# Variants of a minibinder against DsbG

The target was the thiol:disulfide interchange protein DsbG from Acidithiobacillus.

Target sequence: MVYDFFDPNCVYCAEAFKRELPAIQSGQLTVRYVPVAILAASSLGKAAAILESHAPSHALAIDFQGVMQNGSGGVRAIIPSDQARASIGRNLRLLMQTGNDIVPDLVFRLPDGHVGMIRGLFPVSALDAIVAGQMP

Starting binder sequence: GEYVPSENGAAVPEELERLLRRINESLERARRSGEPPENIIDSRDDATLVRQYRRFPGSPEEFAREVREEKRRDGEELSDEEFERLLRLLRRAR

A model of the two together, with the target as the first chain:
């Protein structure tokens, strides 16, 4: 299990998602995506669109595909509900507890109980280590 | 490089433990209420699918086919194993 903090406009977050997919699809890894809104004016509305979707993991994939293709693509931003706005704001406060707002940010616990974090984009070998229960 | 190890300017282990505990409390509340988490997207998406299925008037099989077709329209495909896992999830949610 890993937690992945992301902004819907973040190209490096989209690349991180692409690197995570093989381990997710094989069942070796579960990722919990934590949306924050920091990079662009549209980030809040896109994060809300993903959270409020009937299939949030699918909406996330569509968003990142669009971001990878042209940098400004992805899901259409919506006017967030009050609850989505509050939830996304709380997510940023959680990210700031790590010391800054750099995305992507990967937070995880190993089977031996040690916790770790990776700031920024990571090589696939780092994920392989986490899946094997090892500090990357 | 792009790799930044957690030890370089990272939060201390106690802060990460507290962060994980707060996130897990949010997920546990959502699980107990039968609602999707307000702030987190799970890569399995199980809680959201179960919530939508419980409001769906058809069978688990009909719902699972609609999920598969929706993903296919967006260029993704559920494997036969993923589809069977989805069916098991929906059948238990009844």
């Amino acid at each position: 299990m890993v937690y992945d903090f992301f902004d819907p406009n973040c190209v490096y977050c989209a690349e991180a998602f692409k690197r995570e997919l093989p381990a997710i699809q094989s069942g070796q890894l579960t990722v919990r995506y934590v949306p924050v809104a920091i990079l662009a004016a549209s980030s809040l509305g896109k994060a809300a669109a993903i959270l409020e979707s009937h299939a949030p993991s699918h909406a996330l994939a569509i968003d990142f595909q669009g971001v990878m293709q042209n940098g400004s693509g992805g899901v259409r931003a919506i006017i967030p509900s009050d609850q989505a706005r509050a939830s996304i704001g709380r997510n940023l406060r959680l990210l700031m507890q790590t010391g800054n707002d750099i995305v992507p940010d990967l937070v995880f616990r190993l089977p031996d109980g040690h916790v770790g974090m990776i700031r920024g984009l990571f090589p696939v070998s780092a994920l392989d280590a986490i899946v094997a229960g090892q500090m990357p | 490089g792009e790799y930044v190890p957690s030890e370089n300017g990272a939060a201390v282990p106690e802060e990460l433990e507290r962060l994980l505990r707060r996130i897990n409390e949010s997920l546990e509340r959502a699980r107990r209420s039968g609602e999707p988490p307000e702030n987190i997207i799970d890569s399995r998406d199980d809680a959201t699918l179960v919530r939508q299925y419980r409001r769906f008037p058809g069978s688990p099989e009909e719902f699972a086919r609609e999920v598969r077709e929706e993903k296919r329209r967006d260029g993704e495909e559920l494997s036969d194993e993923e589809f069977e896992r989805l069916l098991r999830l929906l059948r238990r949610a009844r």

All structures and binding outcomes described here were computed, not measured.

## Step 1. E38G and R44M

Replacing two binder loop residues, as E38G and R44M, was a predicted setback. E38 had hydrogen-bonded to target Q83, while R44 had rested against target T30, near the like charge of R32. The variant could not be placed reliably on the target, and neither replacement could be blamed alone. The starting sequence remained the working design.

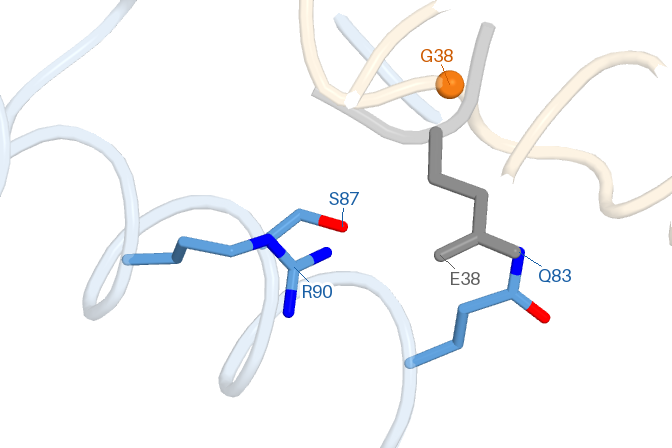
E38G beside target Q83, S87 and R90, with the old side chain in gray, the new in orange and target residues in blue. Here and below, any dashes link polar atoms that lie close in one sampled model; the text counts only contacts that most of the models share.

## Step 2. L20F, I40K and I41M

As far as predicted binding went, L20F, I40K and I41M together were detrimental. L20, in helix 1, had contacted target Y3, V107, R109 and V115. In the following loop, I40 had leaned on target R32, and I41 had occupied a largely hydrophobic site including target F6, P35, I50 and L51. No dependable pose emerged. Altered packing or a lysine beside target R32 may have contributed.

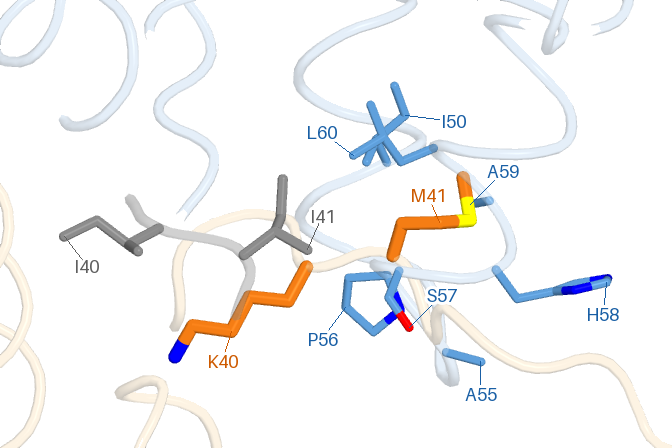
I41M and I40K, overlaid on the earlier pose, near target I50, P56, S57 and L60.

## Step 3. E17G and I41F

Relative to the working design, computed affinity decreased following E17G and I41F. Glycine removed the helix 1 side chain that had formed a salt bridge with target R109, and it generally destabilizes helices. Phenylalanine may have been too bulky for the site that held binder I41. Either could have mattered, and the variant's placement was uncertain.

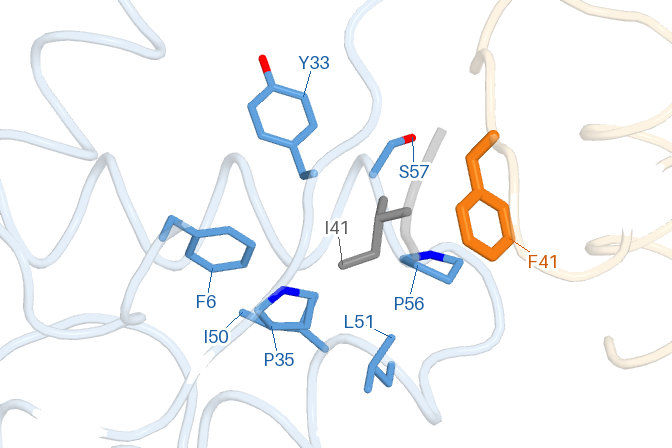
I41F, overlaid on the earlier pose, among target F6, Y33, P35, I50 and L51.

## Step 4. P5I and E38H

With P5I and E38H, the binder was expected to bind less tightly. P5, in the N-terminal loop, had made no lasting target contact, whereas E38 had hydrogen-bonded to target Q83. As in step 1, a variant lacking E38 had no well-defined pose. This hinted at a role for the glutamate, although loss of proline's rigidity could not be excluded.

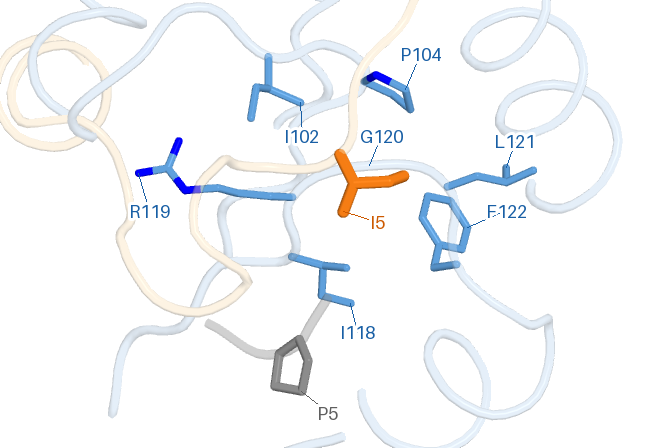
P5I, overlaid on the earlier pose, near target I118, R119 and F122.

## Step 5. E70R

Against the working design, E70R was predicted to win on binding, and it was carried forward. The helix 3 glutamate had only grazed target H54 and H58, whereas the arginine lay against target G27. Binder I40 gained contact with target V34, and the backbone of D42 hydrogen-bonded to target S57, while E38 lost its hold on target Q83. The benefit may have come partly from a reseating of this loop.

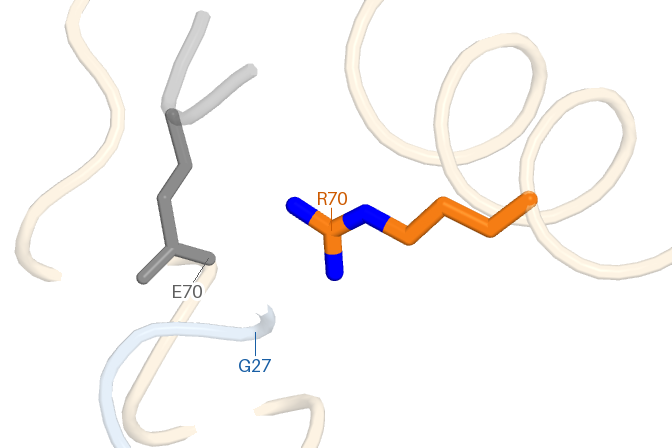
E70R beside target G27, with the previous binder overlaid on the new pose.

## Step 6. L19I and S26H

The form carrying L19I and S26H was predicted to grip the target far more tightly, and both helix 1 replacements were kept. S26 had scarcely reached target R90, but the longer histidine lay against it and formed a hydrogen bond. Position 19 retained target L94 and exchanged V107 for Q97. Along the helix, L16 gained target V107, I23 gained target L94 and N24 hydrogen-bonded to target R32, although L20 and R22 shed some contacts. The histidine was a plausible contributor, but its share was not isolated.

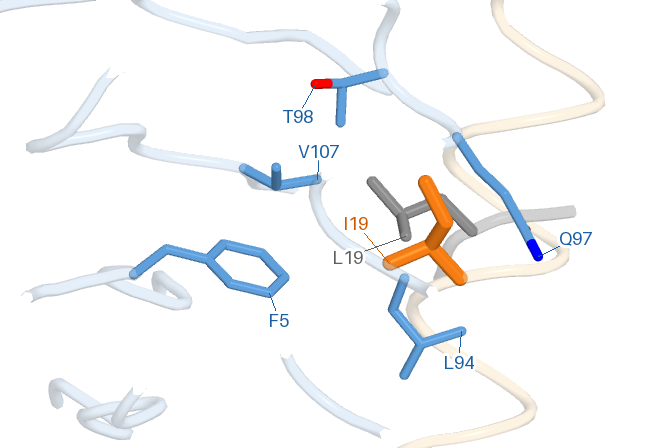
L19I among target F5, L94, Q97, T98 and V107.

## Step 7. S6D and R44L

The pair S6D and R44L was likely an improvement in predicted binding and entered the working design. Loop position 6 made no stable target contact in either form. Leucine at 44 only brushed target T30, but it removed a positive charge from beside target R32. Reduced repulsion was a tentative explanation, since binder K71 now approached that arginine, and the equally neutral R44M had fared worse when paired with E38G in step 1.

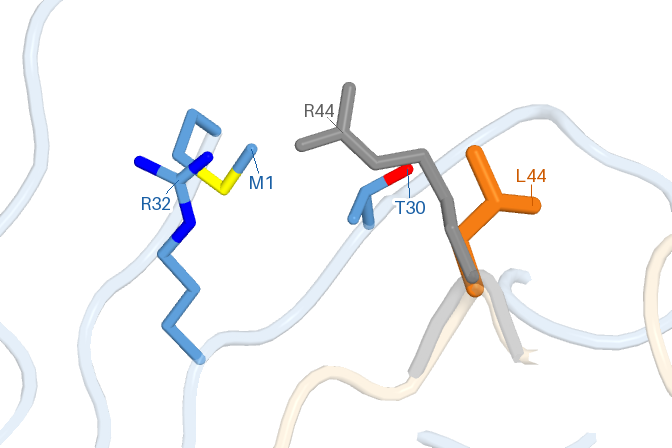
R44L near target M1, T30 and R32.

## Step 8. Y3I

For modelled binding, Y3I in the binder's N-terminal loop was detrimental. The tyrosine had made only glancing contact with target I118, and the isoleucine sat more firmly against it. The contacts therefore did not explain the loss, and the tyrosine was retained.

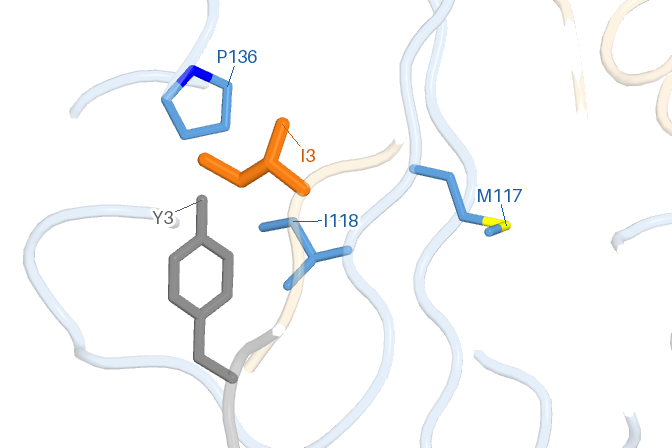
Y3I near target M117, I118 and P136, with the previous binder overlaid on the new pose.

## Step 9. S43D

Predicted affinity fell far below that of the working design following S43D. This loop serine had nestled against target I24 and V31, pairing backbone to backbone with V31 and also hydrogen-bonding to its main chain through the hydroxyl. The variant had no trustworthy pose. Aspartate is larger, charged and unable to replace a hydroxyl as a donor, so it probably suited this close, nonpolar setting poorly.

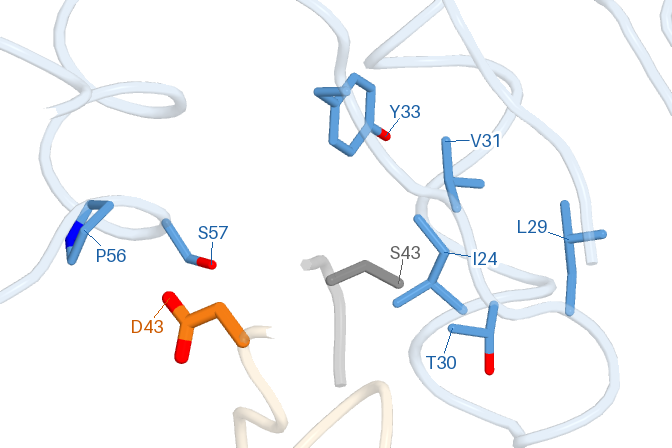
S43D, overlaid on the earlier pose, near target I24, T30, V31 and Y33.

## Step 10. H26E and R55D

With H26E and R55D, the binder was expected to bind far less tightly. Despite its complementary charge, E26 only skimmed target R90 and L94, losing the histidine's hydrogen bond and packing. In helix 2, position 55 lost a marginal contact with target Q25. Binder A11 also lost its backbone pairing with target T98, and L16 and I19 gave up some packing. The result was consistent with a preference for histidine at 26, although R55D may have contributed.

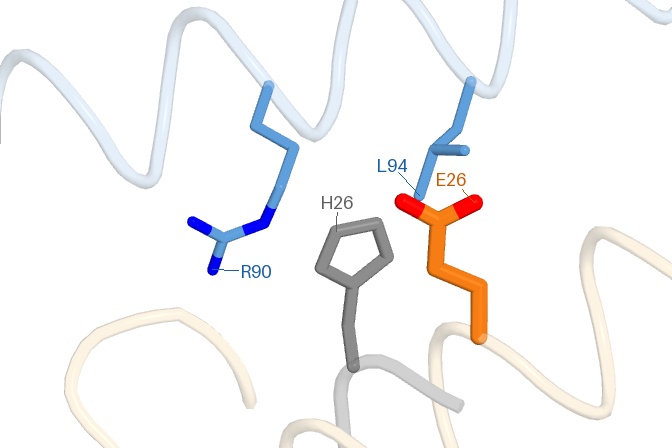
H26E beside target R90 and L94, with the previous binder overlaid on the new pose.

## Step 11. L16S and E38G

Against the working design, L16S with E38G was predicted to lose on binding. L16 had held helix 1 against target strand residues V107, V115, G116 and M117, none of which the small, polar serine engaged steadily. By this stage E38 had regained target Q83 and also formed a salt bridge with R90 and a backbone hydrogen bond to S87. Glycine kept only faint contact with target L51 and S87. The pose shifted, plausibly because both a hydrophobic and a polar anchor were removed.

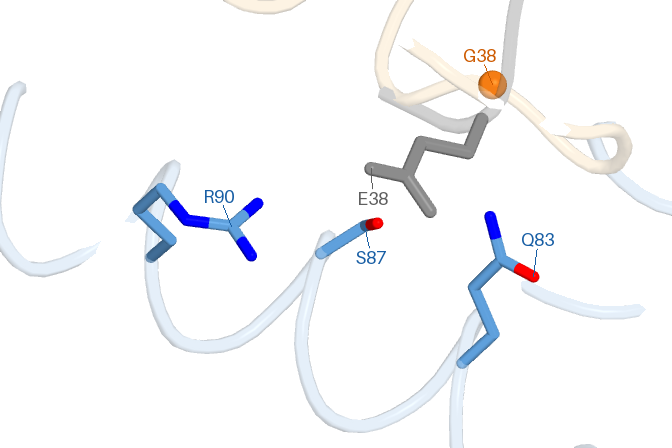
E38G near target Q83, S87 and R90.

## Step 12. E17R and N39E

The form carrying E17R and N39E was modelled as gripping the target far less tightly. Charge reversal at 17 abolished the salt bridge with target R109 but preserved contact with V115. In the loop, E39 kept the backbone hydrogen bond to target N91, touched S87 and formed a salt bridge with R90. However, binder H26 lost its hydrogen bond to that arginine, possibly through competition, and A11 separated from target T98.

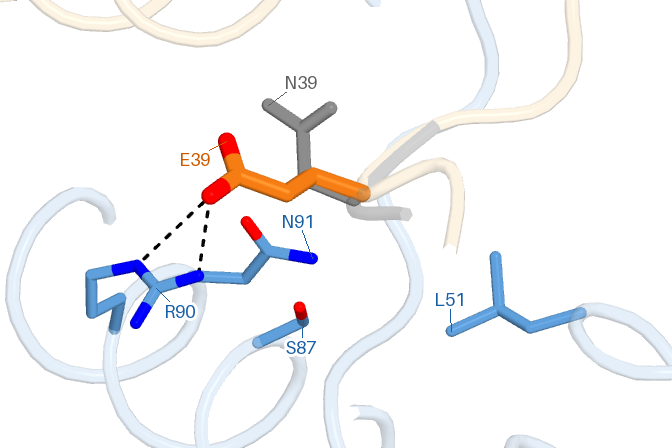
N39E among target L51, S87, R90 and N91.

## Step 13. Y3D

The binder replacement Y3D was likely a large setback for predicted binding. The tyrosine's light contact with target I118 disappeared, the aspartate found no steady partner, and the binder adopted a different pose. Together with step 8, this suggested that the tyrosine mattered for a reason its sparse contacts did not reveal.

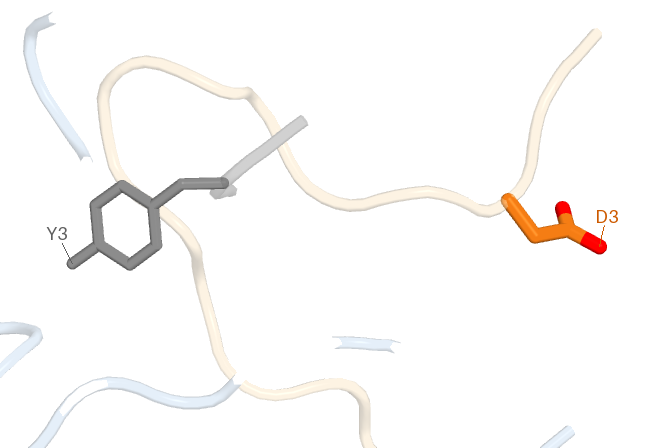
Y3D, with the previous binder overlaid on the new pose and no target residue near enough to be drawn.

## Step 14. A11M

In terms of computed binding, A11M was strongly detrimental. The loop alanine had rested on target T98 and shared a main-chain hydrogen bond with it. Methionine kept the contact but lost the bond. In helix 1, I19 and I23 both left target L94, although R22 gained a hydrogen bond to target Q97 and I23 reached target F5. The longer side chain may have prevented the backbones from approaching closely.

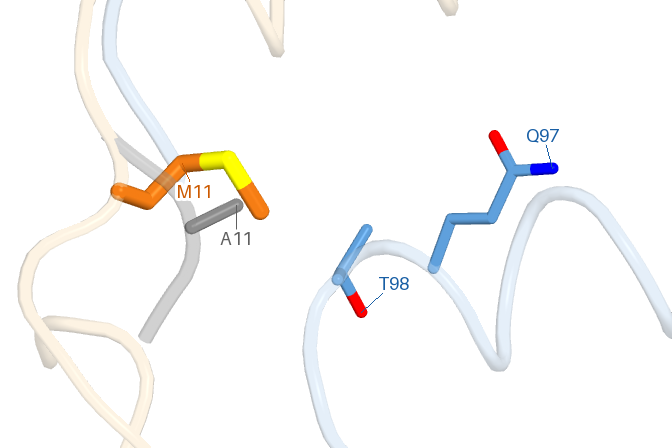
A11M beside target Q97 and T98.

## Step 15. E2L, I19Y and D42A

With the working design as reference, predicted affinity decreased sharply following E2L, I19Y and D42A. E2 had been at the fringe of target R119, I19 had sat against target L94 and Q97, and D42 had formed a salt bridge with target R32. No reliable complex was obtained. Crowding by tyrosine at the face of helix 1 was one possible cause, but the replacements could not be separated.

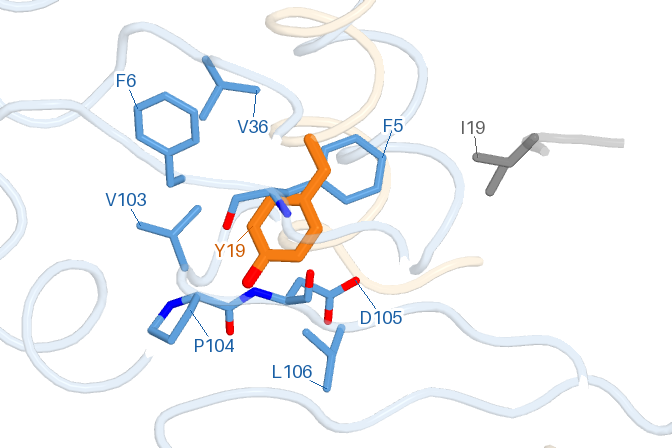
I19Y, overlaid on the earlier pose, near target F5, F6, V36 and P104.

## Step 16. D74L

With D74L, the binder was expected to bind much less tightly. The helix 3 aspartate had contacted target M1 and hydrogen-bonded to its backbone. Leucine preserved the contact but could not form the bond, which probably contributed to the loss. A new salt bridge from binder D6 to target R119 and the departure of binder K71 from target R32 did not compensate.

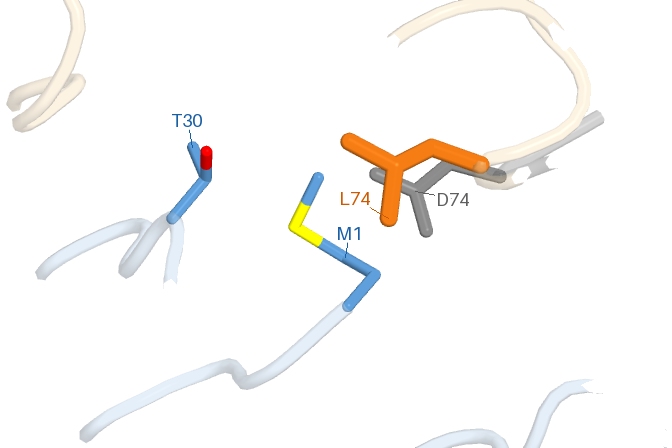
D74L near target M1 and T30.

## Step 17. N39Q

Against the working design, N39Q lost heavily on predicted binding. The backbone hydrogen bond to target N91 persisted, and glutamine added a side-chain hydrogen bond to N91 and packing against S87 and N91. Its loop neighbours suffered, however, as E38 lost its hydrogen bond to target Q83 and D42 its backbone bond to target S57. The extra methylene may have improved local contact at the expense of the loop's overall fit.

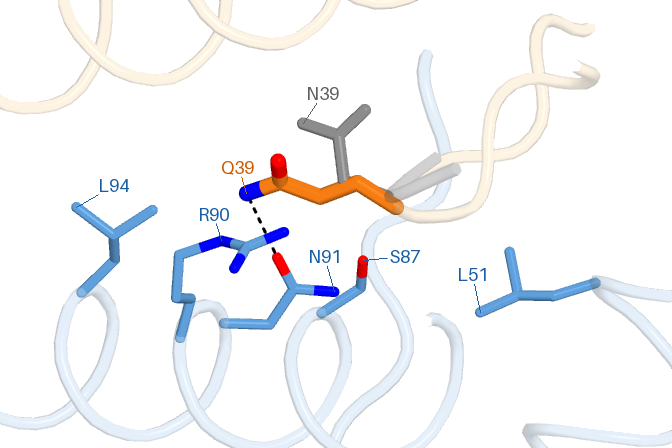
N39Q among target S87, R90, N91 and L94.

## Step 18. E38T and D42Y

The form carrying E38T and D42Y was predicted to hold the target far more weakly. Threonine retained none of the glutamate's interactions with target Q83, S87 and R90. Position 42 left target R32 and S57 and, in a different pose, hydrogen-bonded to target R119. That new contact probably reflected displacement of the loop from its original site.

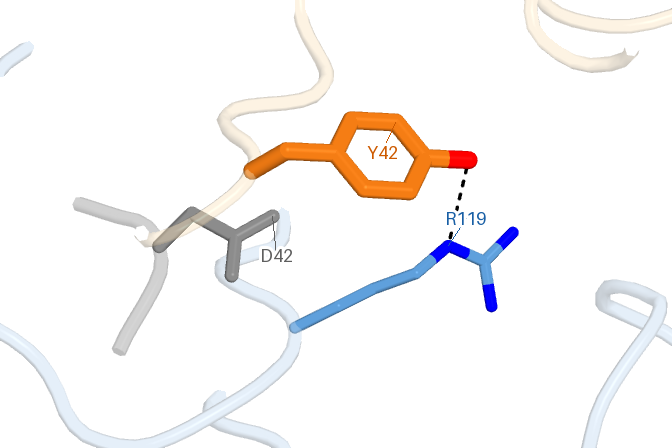
D42Y beside target R119, with the previous binder overlaid on the new pose.

## Step 19. D6T, I41V and R51Y

Together, D6T, I41V and R51Y were a predicted improvement and were carried forward. Position 6 still had no steady target partner. V41 kept the backbone pairing with target Y33 and contact with P56 and S57, but no longer reached F6, P35, I50 or L51. In helix 2, Y51 settled against target Q25, which the arginine had hardly touched. Binder D42 lost its salt bridge with target R32. The tyrosine's packing may have offset these losses, but the contacts did not fully explain the gain.

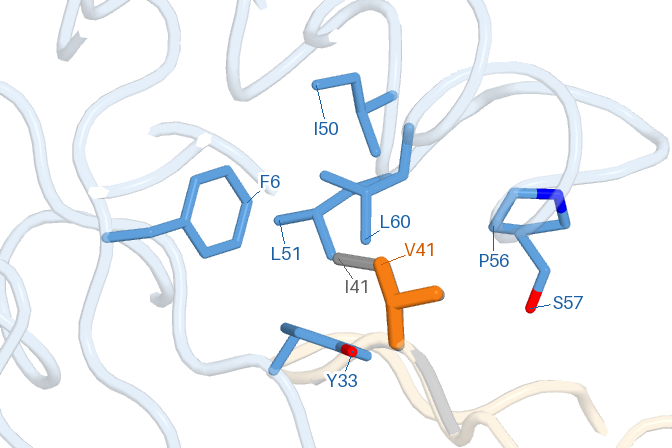
I41V among target F6, Y33, I50, L51, P56 and S57.

## Final design and target preferences

The design from step 19 ranked best overall, with predicted binding far better than that of the start. Relative to the start, it carried S6T, L19I, S26H, I41V, R44L, R51Y and E70R.

Final binder sequence: GEYVPTENGAAVPEELERILRRINEHLERARRSGEPPENIVDSLDDATLVYQYRRFPGSPEEFAREVRERKRRDGEELSDEEFERLLRLLRRAR

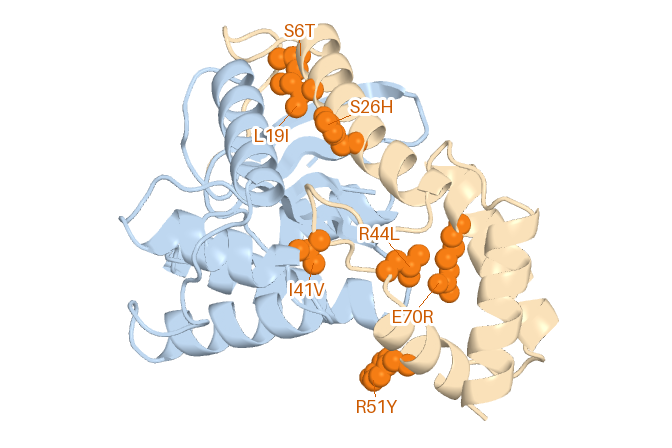
The final complex, with the target in pale blue, the binder in pale orange and side chains that differ from the start as orange spheres.

Along helix 1, the predictions favored aliphatic residues at binder positions 16, 19, 20 and 23, covering target Y3, L94, V107 and V115 to M117. Polar partners flanked this face, with E17 at target R109, N24 at target Y3 and R32, and H26 at target R90. Ahead of the helix, they favored the small A11 against target T98 and, for unclear reasons, tyrosine at binder position 3.

In the central loop, they favored E38 for target Q83 and R90, asparagine at 39, a β-branched hydrophobic residue at 41 and serine at 43, the last two pairing with the target backbone at Y33 and V31. An uncharged residue at 44 and tyrosine at 51 were supported only in combination with other replacements. In helix 3, single replacements supported arginine at 70 and aspartate at 74.

The predictions most clearly disfavored methionine at 11, glutamine at 39, aspartate at 43, leucine at 74 and loss of the tyrosine at 3. Variants that put aromatic residues at 19, 20 or 41, or replaced L16, E17, H26, E38 or D42, also ranked lower, although each carried other changes. Across the series, a new local contact tended not to help predicted binding when existing backbone hydrogen bonds were lost with it.